Reading a minibinder's interface with a Chloroflexota phosphatase domain

How can one small protein complement a surface that mixes acidic side chains, hydrogen-bonding groups and hydrophobic patches? That is the problem posed by this site on a phosphotyrosine protein phosphatase I domain-containing protein from unclassified Chloroflexota. All structures and binding effects described here are computed, not measured.

Target sequence: MIEPHSILLICTANQCRSPMAEALLKRDLFEKYPKTAWEVESAGTWAEPGHPATPFGVKAMAEFGLDTSNHKSRVVTSELVSRFQLILTMENGHKEAIQIEFPDLAERVFLLSEMSGENVEVADPVGGSFLDYQNTAKEIEKWIERGLPKIVELSG

Starting 88-residue minibinder: MTAEELRERLRDYRRTGRFREGSSEGFQHLFEDLHQVFQSFFADHRREARARGLDLSDEEIIDLVFSDPKFQANAERFLRIVELLEAR

Modelled complex:
């Protein structure tokens, strides 16, 4: 059953980019559309289940006043993906994997920056400095802010 | 594509950063995503081996990665997705 007002955020491992995107999108939706019941979740194309968000990612979100310390990674499945009206990915590889594996849902899948008419990937900061994580968080925040009207339109 | 071919491509890409000629853009995107996972498993297995005092070769670490059930699940799914891509 597709839930109205539902968005699923996707990266590779569901430990860095997509947990950050989930938290930032929840914040913006709850602030700007508080009367709507939003369902915002995240998963990974090739995730190993049960891992926490990366320490630098948790630290980066804490600087935005957001808490991702209870996050547990999970992998994309047919059952999970089918529940969401809108699926937003960090990279084209994520988008293509989902569209190929679940062709009936292909029309719901977009790169995050496509919500503002762009085609720019969000690179994985893993292996980098904390500054790289901070920059990635700011990049995700920017794409969500710019794309929020379209995200609301396509999710509900 | 076979599991042996995937192993060879991951090893080659790790070494060279280059795709084989004729690789489609769709395959390249999917493969780069899986390669990130492969590198994570490789690093973990090398670290674990070194913690046990073992100085394993790259090929021996790759053997461990491909014997790891968690990576096998990713590899099997990847091979299925590639099969679907090639059928399109």
């Amino acid at each position: 059953m597709i839930e109205p007002h539902s968005i699923l955020l996707i990266c590779t491992a569901n430990q860095c980019r997509s947990p950050m995107a989930e938290a930032l999108l929840k914040r913006d939706l709850f602030e700007k559309y508080p009367k709507t019941a939003w369902e915002v979740e995240s998963a990974g194309t090739w995730a190993e289940p049960g891992h926490p968000a990366t320490p630098f990612g948790v630290k980066a979100m804490a600087e935005f006043g957001l808490d991702t310390s209870n996050h547990k990674s999970r992998v994309v499945t047919s059952e999970l993906v089918s529940r969401f009206q809108l699926i937003l990915t960090m990279e084209n590889g994520h988008k293509e994997a989902i569209q190929i594996e679940f062709p009936d849902l292909a029309e719901r899948v977009f790169l995050l920056s496509e919500m503002s008419g762009e085609n720019v990937e969000v690179a994985d900061p893993v292996g980098g400095s904390f500054l790289d994580y901070q920059n990635t968080a700011k990049e995700i925040e920017k794409w969500i802010e710019r794309g929020l009207p379209k995200i609301v339109e396509l999710s509900g | 594509m076979t599991a042996e071919e995937l192993r060879e491509r991951l090893r080659d890409y790790r070494r060279t950063g280059r795709f084989r000629e004729g690789s489609s853009e769709g395959f390249q995107h999917l493969f780069e995503d899986l390669h990130q996972v492969f590198q994570s498993f490789f690093a973990d297995h090398r670290r674990e081996a070194r913690a046990r005092g073992l100085d394993l070769s790259d090929e021996e670490i790759i053997d461990l990665v491909f014997s790891d059930p968690k990576f096998q699940a990713n590899a099997e799914r990847f091979l299925r997705i590639v099969e679907l891509l090639e059928a399109r």

The binder meets the target with helices 2 and 4. Each round mutates the current lead, the best binder so far, beginning with the starting design.

Does the p.Asn74Lys variant still hold onto the target as well as before? Yes, it is predicted to hold far better, and it becomes the current lead. On binder helix 4, Asn74 only rests against target Trp46. Lysine keeps that contact, hydrogen-bonds to the backbone of target Trp46 and Ala47, and takes over the salt bridge to target Glu48 from binder Lys70. Its reach and compact positive tip probably suit this loop.

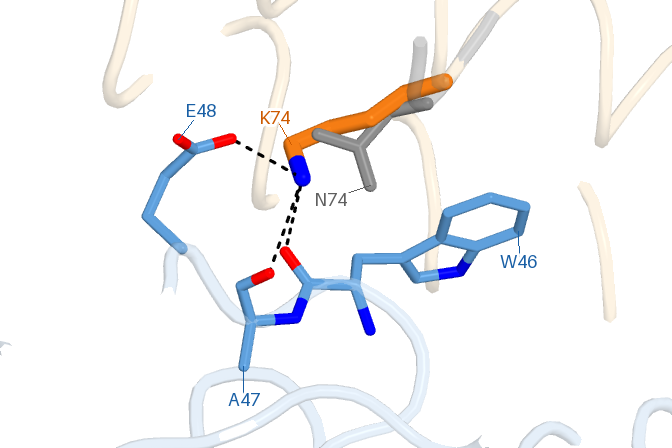
Close-up of p.Asn74Lys, with the old side chain gray, the new one orange, and target Trp46, Ala47 and Glu48 blue. These views use one predicted model apiece and draw its polar contacts as dashes; a bond that most other predictions lack is treated as absent in the text.

Would p.Leu34Trp disrupt binding? No, predicted binding looks undisturbed, and the lead stays. Both side chains lie against target Trp46 from helix 2. Binder Gln36 gains contact with target Thr12, while binder Lys74 loses its hydrogen bond to target Trp46, so gains and losses may cancel.

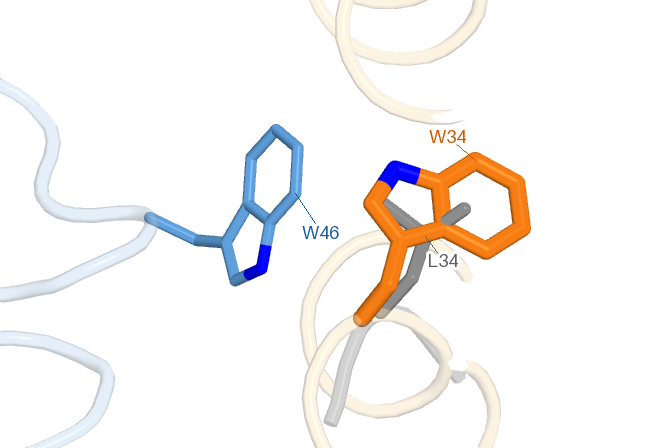
Close-up of p.Leu34Trp with target Trp46.

Where does p.Arg77Trp land relative to the current lead? Far below it in the predictions, so it is dropped. On helix 4, Arg77 hydrogen-bonds to the target's Thr45 backbone, lies against its Trp46 and forms a salt bridge with its Glu101. Tryptophan cannot supply that charge, a plausible cause, though the variant cannot be placed reliably on the target.

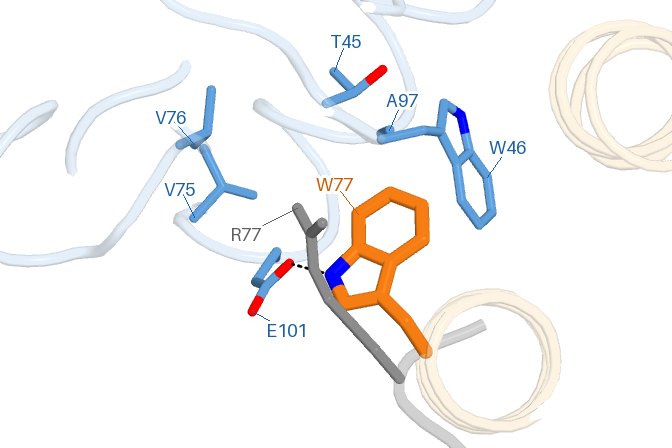
Close-up of p.Arg77Trp with target Thr45, Trp46 and Glu101.

Does p.Gly26Ser weaken or strengthen the binder's grip? It strengthens the modelled grip and is carried forward. Gly26, on helix 2, only grazes target Glu96, whereas serine hydrogen-bonds to it. A small hydroxyl donor suits a carboxylate, which likely explains the gain.

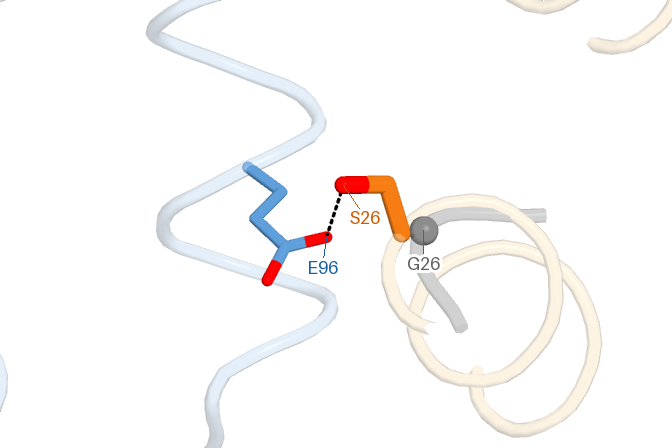
Close-up of p.Gly26Ser with target Glu96.

If we introduce p.Lys74Arg, should we expect improvement? No, expect a large decline, so lysine stays. Arginine keeps the contact with target Trp46 and the salt bridge with target Glu48, and hydrogen-bonds to the Trp46 backbone. These contacts do not explain the drop.

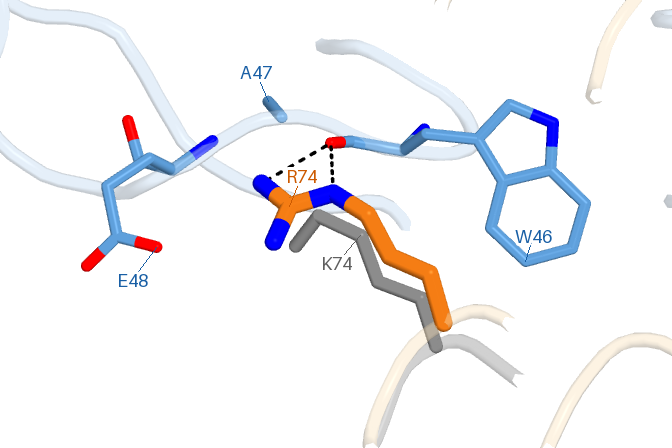
Close-up of p.Lys74Arg with target Trp46, Ala47 and Glu48.

Does the p.Lys70Arg variant hold on as well as the current lead? Yes, it is predicted to hold about as well, and the lead is unchanged. Either helix 4 side chain leans on target Glu48. A new contact between binder Phe41 and that glutamate brings no evident benefit.

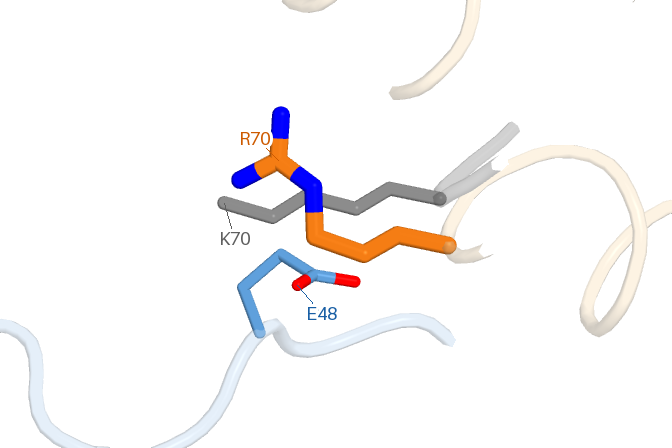
Close-up of p.Lys70Arg with target Glu48.

Would p.Asp33Tyr/p.Gln36Asn disrupt binding? Yes, predicted binding suffers badly, and both are discarded. On helix 2, Asp33 hydrogen-bonds to target Thr12, Thr45, Trp46 and His94, and Gln36 to target Glu91. The variant has no dependable modelled position. A bulky tyrosine may not fit this polar pocket, but neither mutation can be blamed alone.

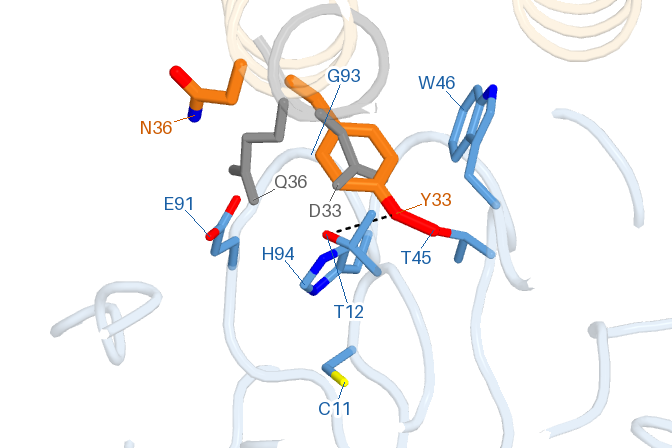
Close-up of p.Asp33Tyr/p.Gln36Asn with target Thr12, Thr45, Trp46, Glu91 and His94.

Where does p.Leu30Phe rank against the current lead? It is computed to fall far below, so leucine stays. From helix 2, Leu30 touches target Glu96 and Ala97. Phenylalanine also reaches target Ile100, but neighboring binder His29 loses its hold on target Glu96, and binder Leu34 leaves target Trp46. The larger ring may unsettle how the helix sits.

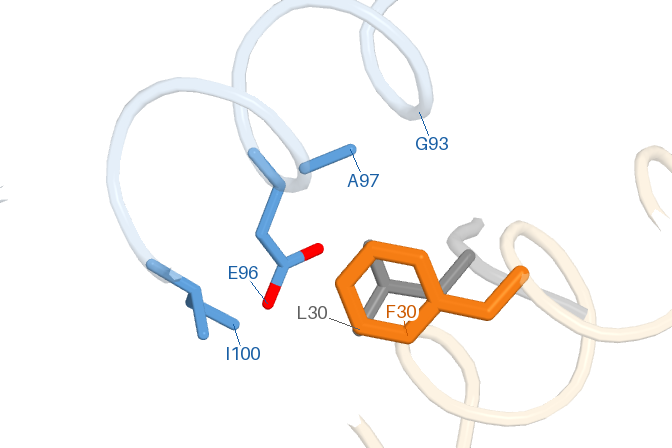
Close-up of p.Leu30Phe with target Glu96, Ala97 and Ile100.

Does p.Asp33Glu loosen or tighten the grip? It loosens the predicted grip and is not kept. Glutamate retains aspartate's hydrogen-bond partners and adds packing against target Thr45 and His94. However, binder Ser26 and Gln36 lose their hydrogen bonds to the target, and binder Leu34 loses contact with target Trp46. The extra methylene may push helix 2 out of place.

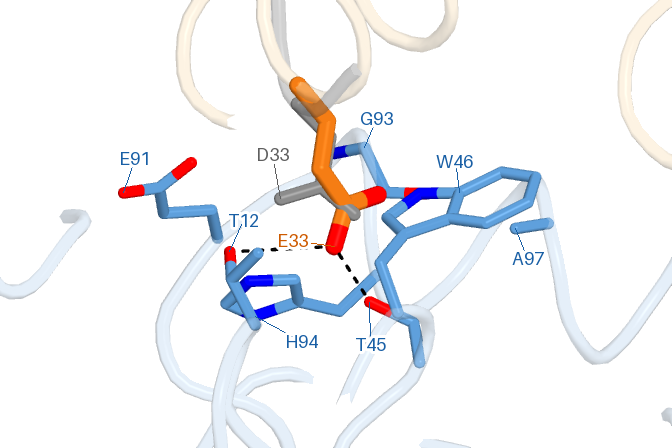
Close-up of p.Asp33Glu with target Thr12, Thr45, Trp46 and His94.

Should we expect p.Leu85Glu to improve the binder? No, expect no meaningful change, and the lead stands. Near the binder's end on helix 4, both residues touch target Ile100, so glutamate's carbon stem may be enough here.

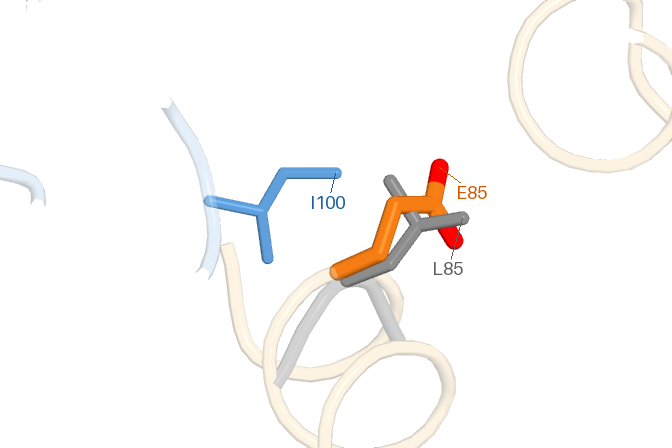
Close-up of p.Leu85Glu with target Ile100.

Does the p.Ser23Asp/p.Leu34Phe variant hold on as well as before? Yes, it is predicted to hold better still, and it becomes the current lead. Binder position 23, in a loop, makes no lasting target contact as either residue. Phe34, like leucine, lies against target Trp46, and binder Lys74 gains a backbone hydrogen bond to target Ala47. Aromatic packing may help, but the mutations arrive together and neither earns the credit alone.

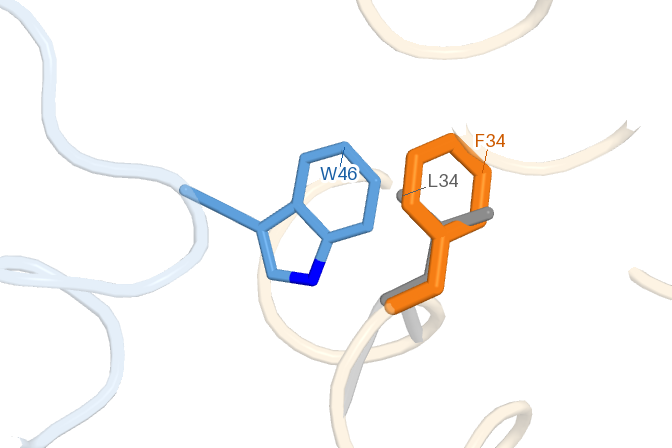
Close-up of p.Leu34Phe with target Trp46.

Would p.Phe41Asp disrupt binding? No, computed binding is about the same, and the lead is retained. Phe41, on helix 2, only brushes target Glu48, and aspartate finds no consistent partner. Binder Lys74 loses its hydrogen bond to target Ala47, suggesting that this bond is dispensable.

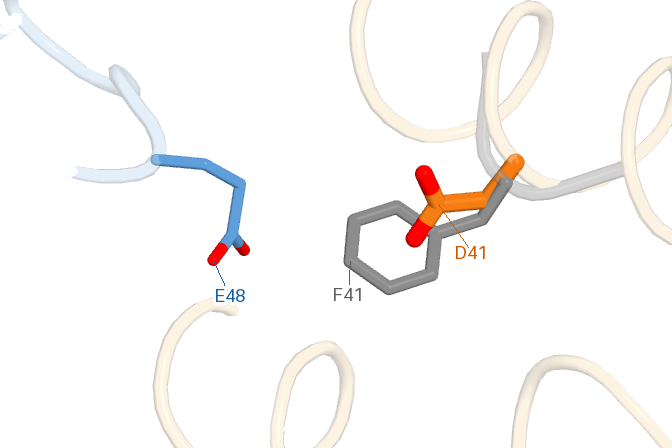
Close-up of p.Phe41Asp with target Glu48.

Where does p.Asp33Gln land relative to the current lead? Below it in the predictions, so aspartate remains. Glutamine touches target Gly93 and His94 and still hydrogen-bonds to the latter, but loses the bonds to target Thr12, Thr45 and Trp46. Taken with the glutamate result, this suggests that the pocket prefers a short carboxylate, even with target Glu91 nearby.

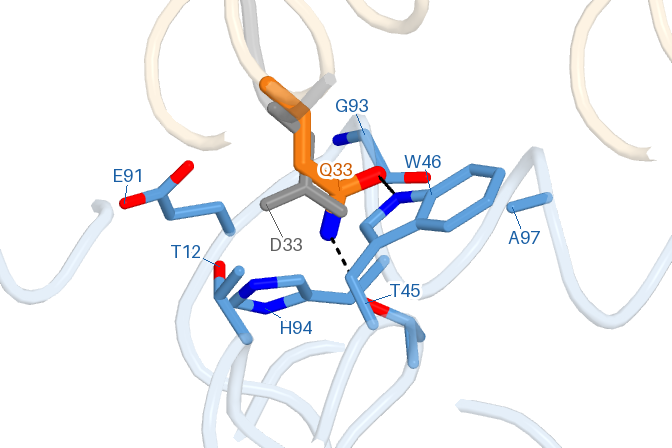
Close-up of p.Asp33Gln with target Thr12, Thr45, Trp46, Gly93 and His94.

Does p.His29Asp weaken or strengthen the grip? Neither: the modelled grip is essentially unchanged, and histidine stays. On helix 2, His29 touches target Asn92 and hydrogen-bonds to target Glu96. Aspartate keeps only the Asn92 contact and sits near the negative charges of target Glu96 and Glu121. The contacts leave this tolerance unexplained.

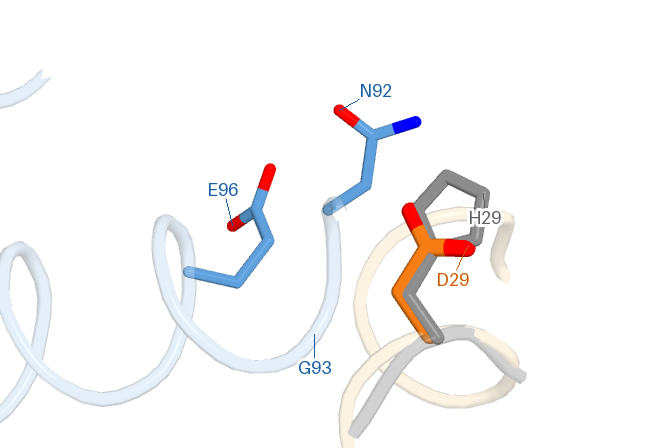
Close-up of p.His29Asp with target Asn92, Gly93 and Glu96.

If we introduce p.Phe34His/p.Phe41Tyr, should we expect improvement? No, expect a decline, and neither is kept. Tyr41 gains a hydrogen bond to target Glu48, but His34 nearly loses contact with target Trp46, and binder Lys74 loses its hydrogen bonds to the target backbone. A smaller, more polar ring may cover the tryptophan poorly, although the two effects cannot be separated.

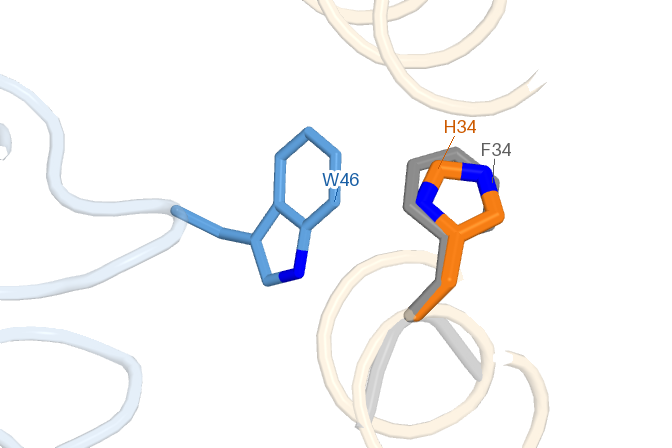
Close-up of p.Phe34His with target Trp46.

The best design overall carries p.Ser23Asp/p.Gly26Ser/p.Leu34Phe/p.Asn74Lys. It ranks far above the start in the predictions, with a confidently modelled interface.

Its sequence: MTAEELRERLRDYRRTGRFREGDSESFQHLFEDFHQVFQSFFADHRREARARGLDLSDEEIIDLVFSDPKFQAKAERFLRIVELLEAR

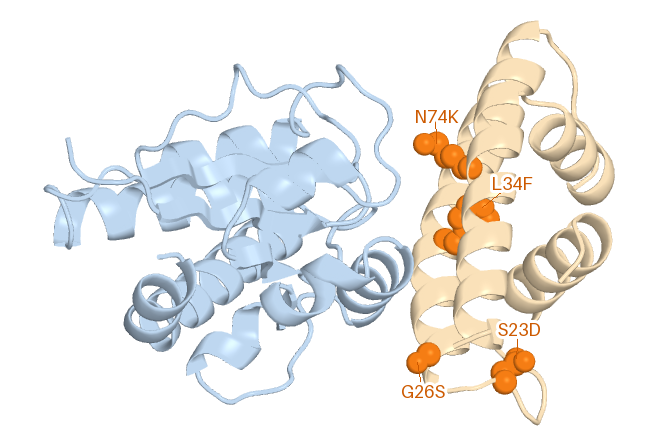
The whole final complex, with the target pale blue, the binder pale orange, and side chains that differ from the start as orange spheres.

What, then, does this target want? On binder helix 2, the predictions favor aspartate at 33 for the polar pocket, serine at 26 for target Glu96, leucine at 30, and a hydrophobic residue at 34 against target Trp46. On helix 4, they favor lysine at 74 and arginine at 77, paired with target Glu48 and Glu101 respectively. Binder Val37, Phe78, Ile81 and Leu84 complete the modelled packing around target Trp46 and Ile100, though none is varied here.

Binder positions 29, 41, 70 and 85 tolerate the single mutations tried. The predictions argue against phenylalanine at 30, tryptophan at 77, longer side chains at 33, and even the seemingly conservative arginine at 74.